How can a small protein grip a site that combines a nonpolar helix surface, a strand edge with backbone groups open to hydrogen bonding, and a few charged side chains? That is the problem posed by this target, a DUF2218 domain-containing protein. Nothing here is measured: structures and binding effects alike are predicted.

Target sequence: MTFDIVALCREQPGPGAMLAAMRAAGAELRVNTIDEAQLIQLYHEDGRLMMTTEGARLVQVRGEVRRLLGFDEDVPHPVWWVETRAPGGDPEAEAAARRFTQALVTTSGGVSWSTR

Starting minibinder, 63 residues: MKVNMRFGPQPSYEKFLEDIRKHLEIKVLEVKEEPVSDNYKIVYLLFTDKDGDKYKVSALIKI

Predicted complex (target, then binder):
């Protein structure tokens, strides 16, 4: 089972915001990217996968966030959606994903939503 | 943290670097450019942050 968390950003996170968020997730984490950063993986130094983040996508359809998440309170419109997953049952991985997402919201505006 | 990351299109090298510096205090170590077409080049940037972590990043830049 995964821990899922979404940054719902007012502005598209730029390169600097993404790098700062990766640093916030954990300075010791190793970064791997796939398909021109459409998929970003952060690994613990022991080799386990801590989180996977998909590249930001713009949600322009009114009501789509509510349809997908059941939640739209204080969500920007249109909104930049950055989805992150962490392994369930790994509190350290969950914390890294939360720090990553909070850093994005701090720099790019907006709110977050998570399964827990 | 060791980062090796390719970003999508950026408006210019100056804007790319400016965006990074909005959020990180960095020291640029190396810049390389590689043409990929008449309209685009790829710029590779090697830098460190204030804690000494290394970043290798690149971006497409419109010529």
């Amino acid at each position: 089972m995964t821990f899922d968390i979404v940054a719902l950003c007012r502005e598209q996170p730029g390169p600097g915001a993404m790098l700062a968020a990766m640093r916030a997730a954990g300075a010791e984490l190793r970064v791997n990217t796939i398909d021109e950063a459409q998929l970003i993986q952060l690994y613990h130094e022991d080799g386990r996968l801590m989180m996977t983040t998909e590249g930001a996508r713009l949600v322009q359809v009114r009501g789509e966030v509510r349809r997908l998440l059941g939640f739209d309170e204080d969500v920007p419109h249109p909104v930049w959606w950055v989805e992150t997953r962490a392994p369930g049952g790994d509190p350290e991985a969950e914390a890294a994903a939360r720090r990553f997402t909070q850093a994005l919201v701090t720099t790019s505006g907006g709110v977050s939503w998570s399964t827990r | 943290m060791k980062v090796n990351m390719r970003f999508g299109p950026q408006p210019s090298y100056e804007k790319f670097l400016e965006d990074i510096r909005k959020h990180l205090e960095i020291k640029v170590l190396e810049v390389k450019e590689e043409p990929v077409s008449d309209n685009y080049k790829i710029v590779y940037l090697l830098f460190t942050d204030k804690d000494g972590d290394k970043y290798k990043v690149s971006a497409l830049i419109k010529i």

## Round 1: K15E

K15, in the binder's helix, has no steady target contact. Would you estimate that K15E improves, impairs or maintains binding?

It likely improves binding and is carried forward. Glutamate finds no lasting partner either, so contacts do not explain the gain.

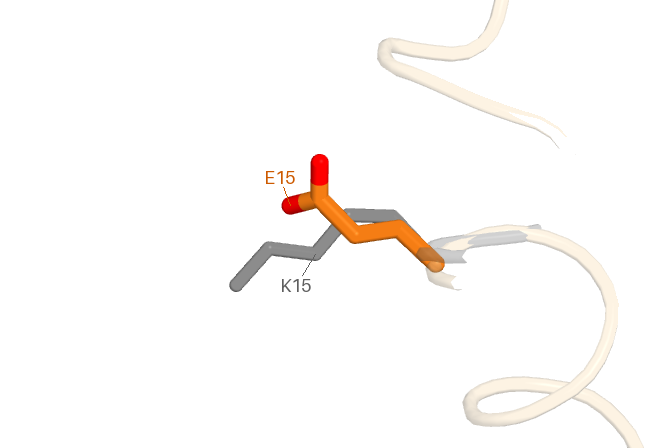
K15E, with the old side chain gray and the new one orange; target residues, blue in close-ups, are too distant to appear here. In every panel, a dashed line is a polar contact in that particular model; a bond that most other predictions lack is treated as absent in the text.

## Round 2: I20N

The binder's helix rests I20 against target L19. Does I20N impair binding?

Yes, predicted binding is severely impaired, and I20 stays. No reliable bound arrangement emerges, probably because a polar amide is a poor partner for leucine.

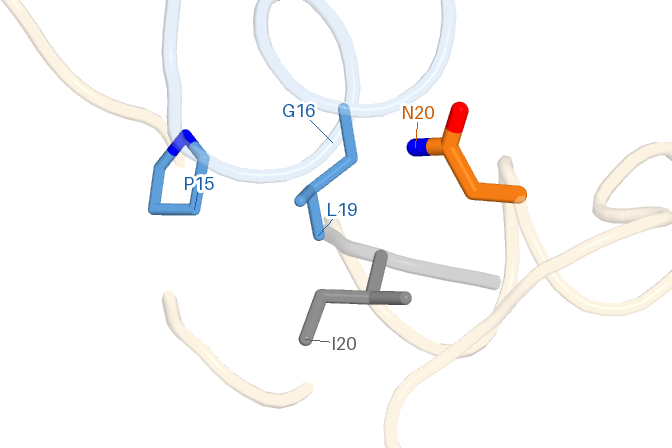
I20N laid onto the earlier pose, beside target P15, G16 and L19.

## Round 3: F16W

F16, also in the binder's helix, lies against target P15. Does F16W strengthen the binder's hold?

No, modelled binding weakens, so F16 remains. Tryptophan still meets the proline, but contacts rearrange at the binder's N-terminus. The larger ring may fit less comfortably.

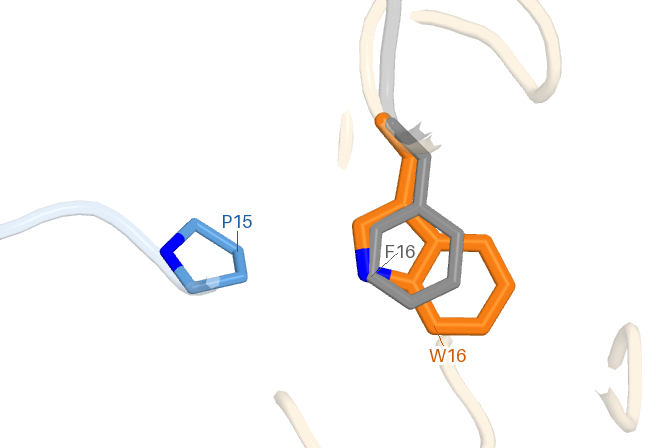
F16W beside target P15.

## Round 4: K2I

K2, on the binder's first strand, hydrogen-bonds to the backbone of target G26, A27 and L29, and pairs backbones with target V31. How is K2I expected to compare with the best design so far?

Binding is likely impaired, and lysine is kept. Isoleucine makes no steady contact, although binder M1 gains contacts with target A27 and L29. Losing lysine's hydrogen-bonding amine is a plausible cause.

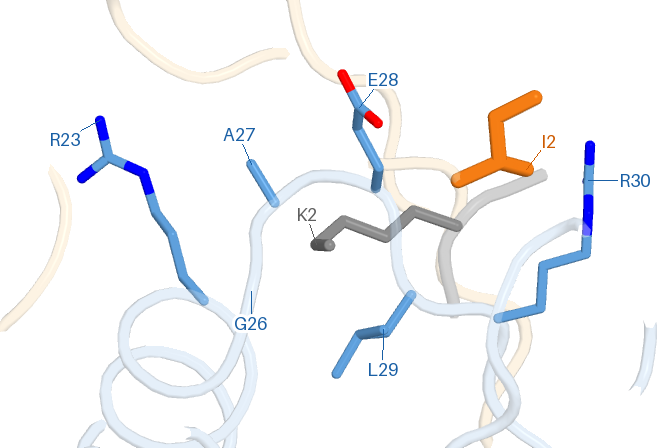
K2I near target R23 and G26 through R30.

## Round 5: L24D

L24, in the loop after the binder's helix, nestles against target L19 and A20. Should L24D improve, impair or maintain binding?

It likely impairs binding greatly and is dropped. Aspartate forms a salt bridge with target R23, but that apparently cannot repay the lost nonpolar packing. Binder K2 also loses its backbone bond to target V31.

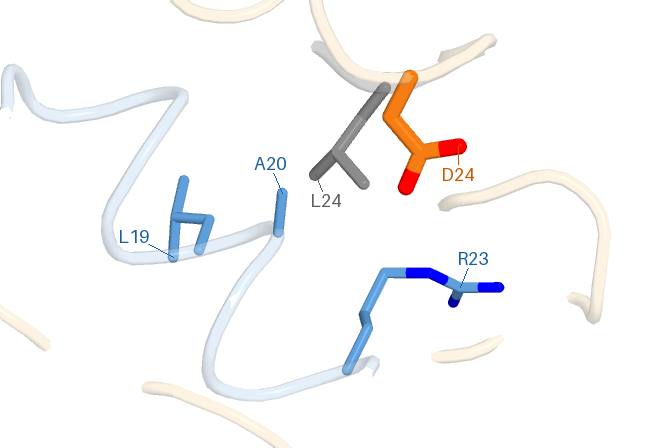
L24D with target L19, A20 and R23.

## Round 6: M5A

M5, on the binder's first strand, contacts target M22, T33 and I40. Does M5A impair binding?

No, predicted binding improves, and M5A joins K15E. Alanine only grazes target T33, while binder M1 gains packing with target M22 and R23 and a backbone bond to target A27. A smaller side chain may let the strand settle better.

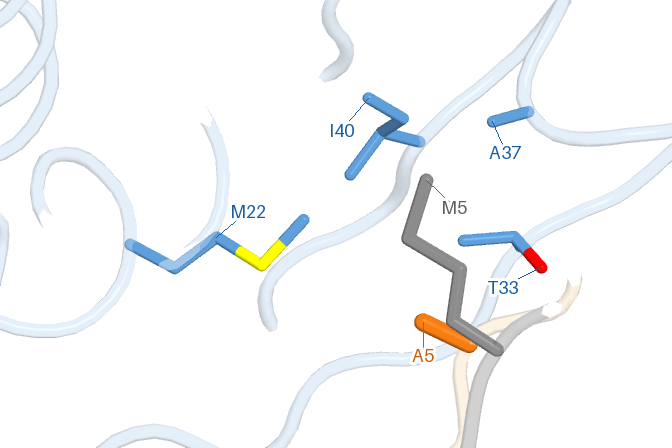
M5A with target M22, T33, A37 and I40.

## Round 7: F7L

From the loop after that strand, binder F7 reaches target P15, L19 and A37. Does F7L strengthen binding?

No, computed binding is far weaker, so F7 stays. The binder adopts a different pose, with leucine just brushing target Q38 and A56. The broad aromatic ring probably anchors the original arrangement.

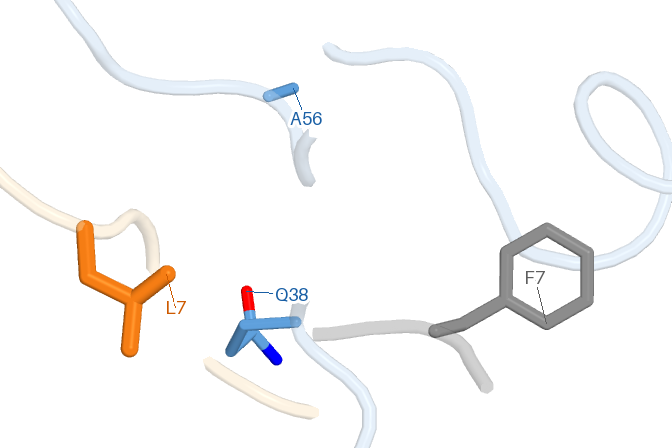
F7L near target Q38 and A56, with the old binder laid onto the new pose.

## Round 8: R6L

R6, on the binder's first strand, hydrogen-bonds through its backbone to target T33 and A37. What outcome is expected from R6L?

Binding likely falls below the best design so far, and arginine remains. Leucine keeps those bonds and leans on target E36, while binder Y55 loses target L19. Arginine's positive charge may better suit that acidic glutamate.

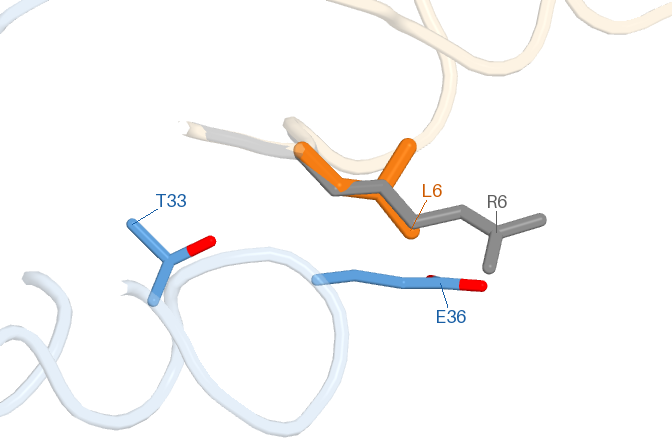
R6L beside target T33 and E36.

## Round 9: F16L

Helix residue F16 presents the binder's aromatic ring to target P15. Would F16L improve, impair or maintain binding?

It likely impairs binding sharply and is discarded. The binder can no longer be placed with confidence. Alongside tryptophan's milder loss, this suggests that the proline favors an aromatic face of phenylalanine's size.

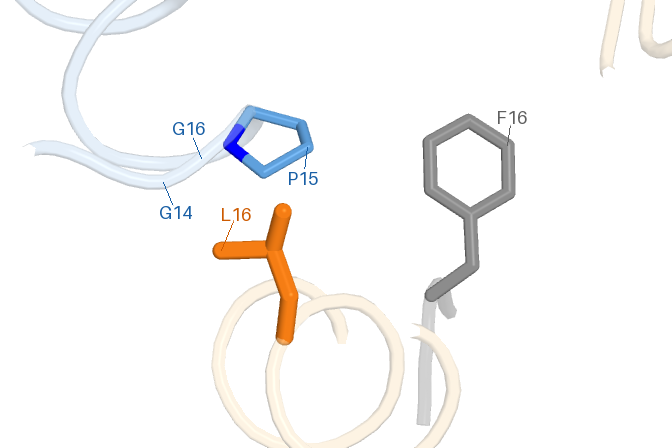
F16L laid onto the earlier pose, near target G14, P15 and G16.

## Round 10: I20Q

I20 gives the binder's helix a hydrophobic contact with target L19. Does I20Q impair binding?

Yes, the predicted loss is large, and isoleucine is retained. As with asparagine, no convincing complex forms in the model, which points to polarity more than side-chain length.

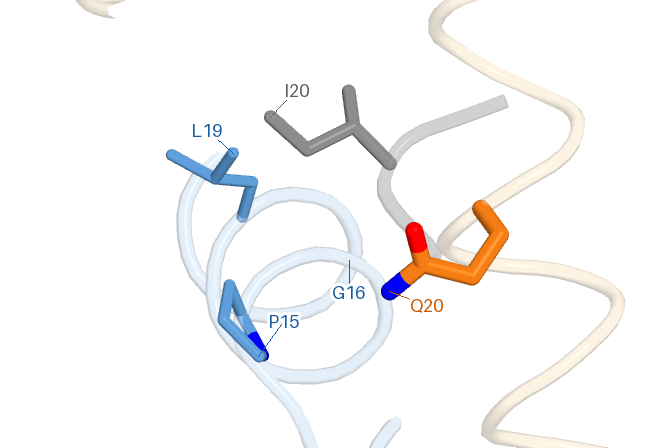
I20Q laid onto the earlier pose, near target P15, G16 and L19.

## Round 11: D19L

Binder D19, in the helix, touches target G14 and hydrogen-bonds to the backbone of target G16. Does D19L tighten the hold?

No, modelled binding is much weaker, with no dependable pose, so D19 stays. Aspartate probably caps an exposed backbone NH at the start of the target's helix, which leucine cannot do.

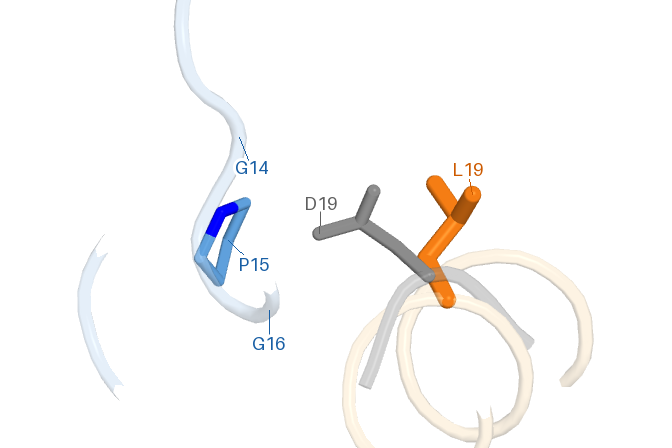
D19L laid onto the earlier pose, beside target G14, P15 and G16.

## Round 12: L24Q

The binder's loop residue L24 covers target L19 and A20. How is L24Q expected to fare against the best design so far?

It likely binds less well and is set aside. Glutamine has no consistent contact, and binder Y55 loses target L19, though binder D53 gains a salt bridge to target R23. Both polar replacements here seem to sacrifice useful nonpolar packing.

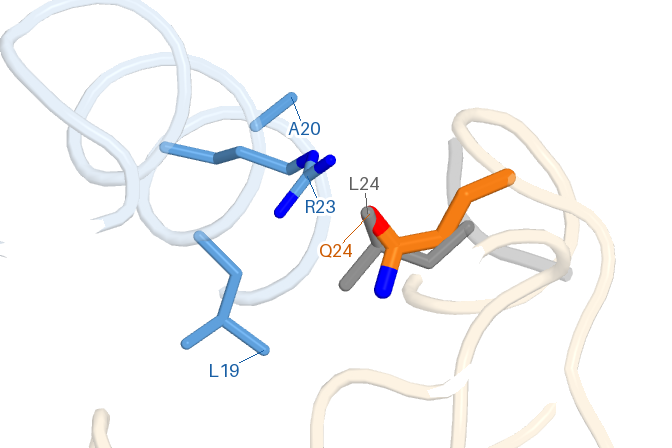
L24Q with target L19, A20 and R23.

## Round 13: D53N

D53, on the binder's fourth strand, only skims target A27. Would you expect D53N to improve, impair or maintain binding?

It likely impairs binding heavily, and aspartate is kept. Asparagine makes no steady contact, the pose shifts, and binder M1 trades its partners for target L69, W81 and E83. The faint original contact does not explain so large an effect.

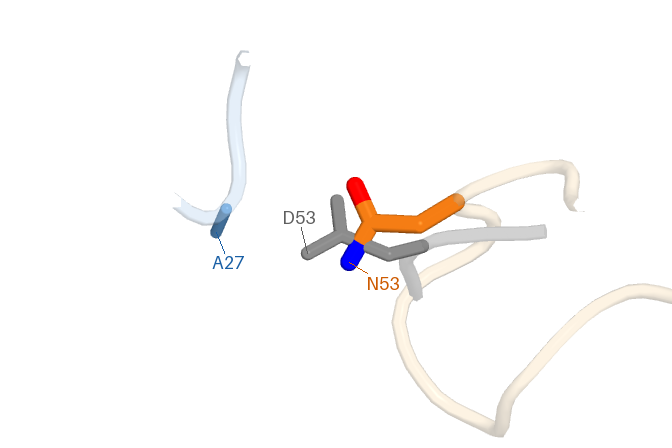
D53N near target A27.

## Round 14: G8N

G8, in the loop after the binder's first strand, lightly touches target E36. Does G8N impair binding?

No, binding is predicted to improve, and G8N joins K15E+M5A. Asparagine's contact remains faint, while binder R6 now rests on target E36 and binder F7 loses target A37. Replacing flexible glycine may steady the loop, but the contacts leave the cause unclear.

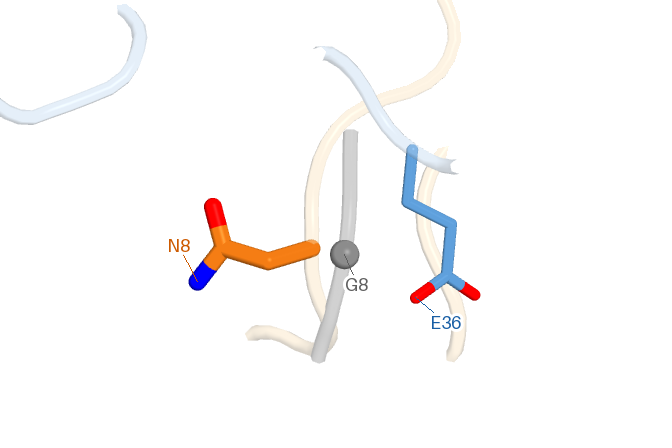
G8N beside target E36.

## Round 15: R6A

The binder's strand residue R6 now meets target E36, besides bonding to target T33 and A37. Does R6A strengthen binding?

No, computed binding weakens, and R6 stays. Alanine preserves the backbone bonds but loses the glutamate contact. Since leucine touches that glutamate and also fares worse, positive charge probably matters.

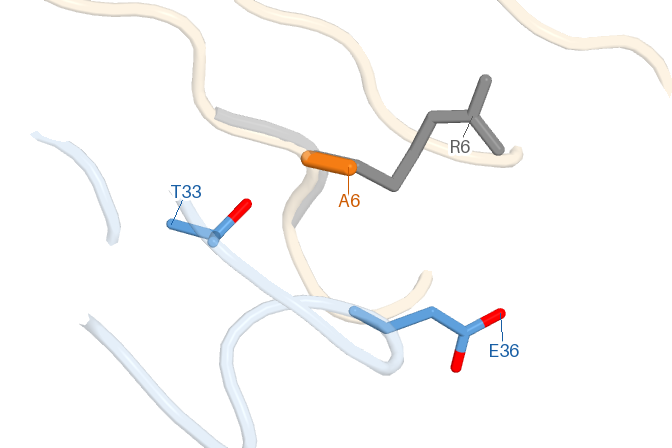
R6A with target T33 and E36.

## Round 16: A5G

A5, on the binder's first strand, makes only glancing contact with target T33. What is the expected outcome of A5G?

Binding is likely far poorer than in the best design so far, so alanine remains. Glycine still grazes the threonine, but binder N4 loses its backbone bond to target V31, and binder L24 leaves target A20. Glycine may loosen the strand, whereas methionine may crowd it.

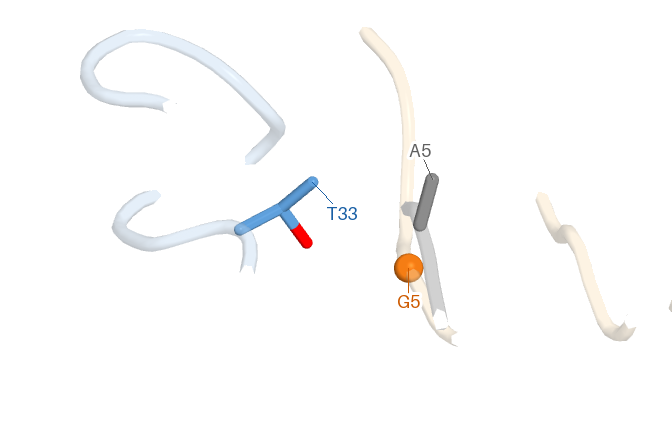
A5G beside target T33.

## Which design comes out best?

K15E+M5A+G8N is the overall best, predicted to bind far better than the starting design, with a confidently modelled interface.

Final sequence: MKVNARFNPQPSYEEFLEDIRKHLEIKVLEVKEEPVSDNYKIVYLLFTDKDGDKYKVSALIKI

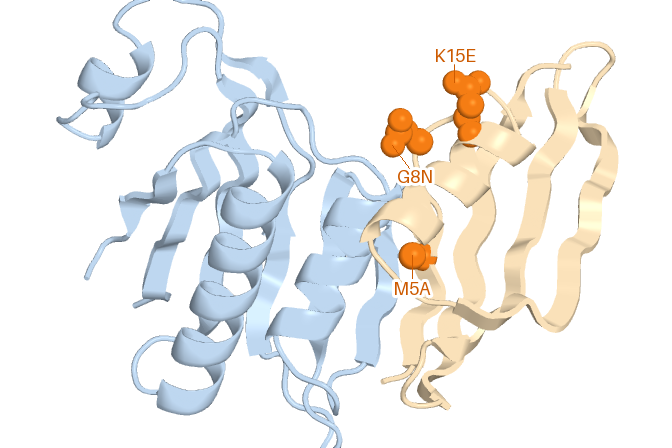
The final complex, with the target pale blue, the binder pale orange and the side chains of K15E+M5A+G8N as orange spheres.

## What does this target want from a binder?

The predictions favor nonpolar cover for target P15, L19 and A20: phenylalanine at binder positions 7 and 16, isoleucine at 20 and leucine at 24. Beside this patch, binder D19 supplies a hydrogen-bond acceptor for the backbone of target G16.

They also favor a binder strand that pairs with target V31 and T33, carrying lysine at 2, a small alanine at 5 and arginine at 6, near target E36. Binder D49 and D51 form modelled salt bridges with target R23, though neither is tested by replacement. Binder E15, N8 and D53 are preferred despite little or no direct contact.

The predictions argue against polar side chains at binder positions 20 and 24, leucine in place of either phenylalanine, tryptophan at 16, glycine at 5, and uncharged replacements for K2, R6, D19 or D53.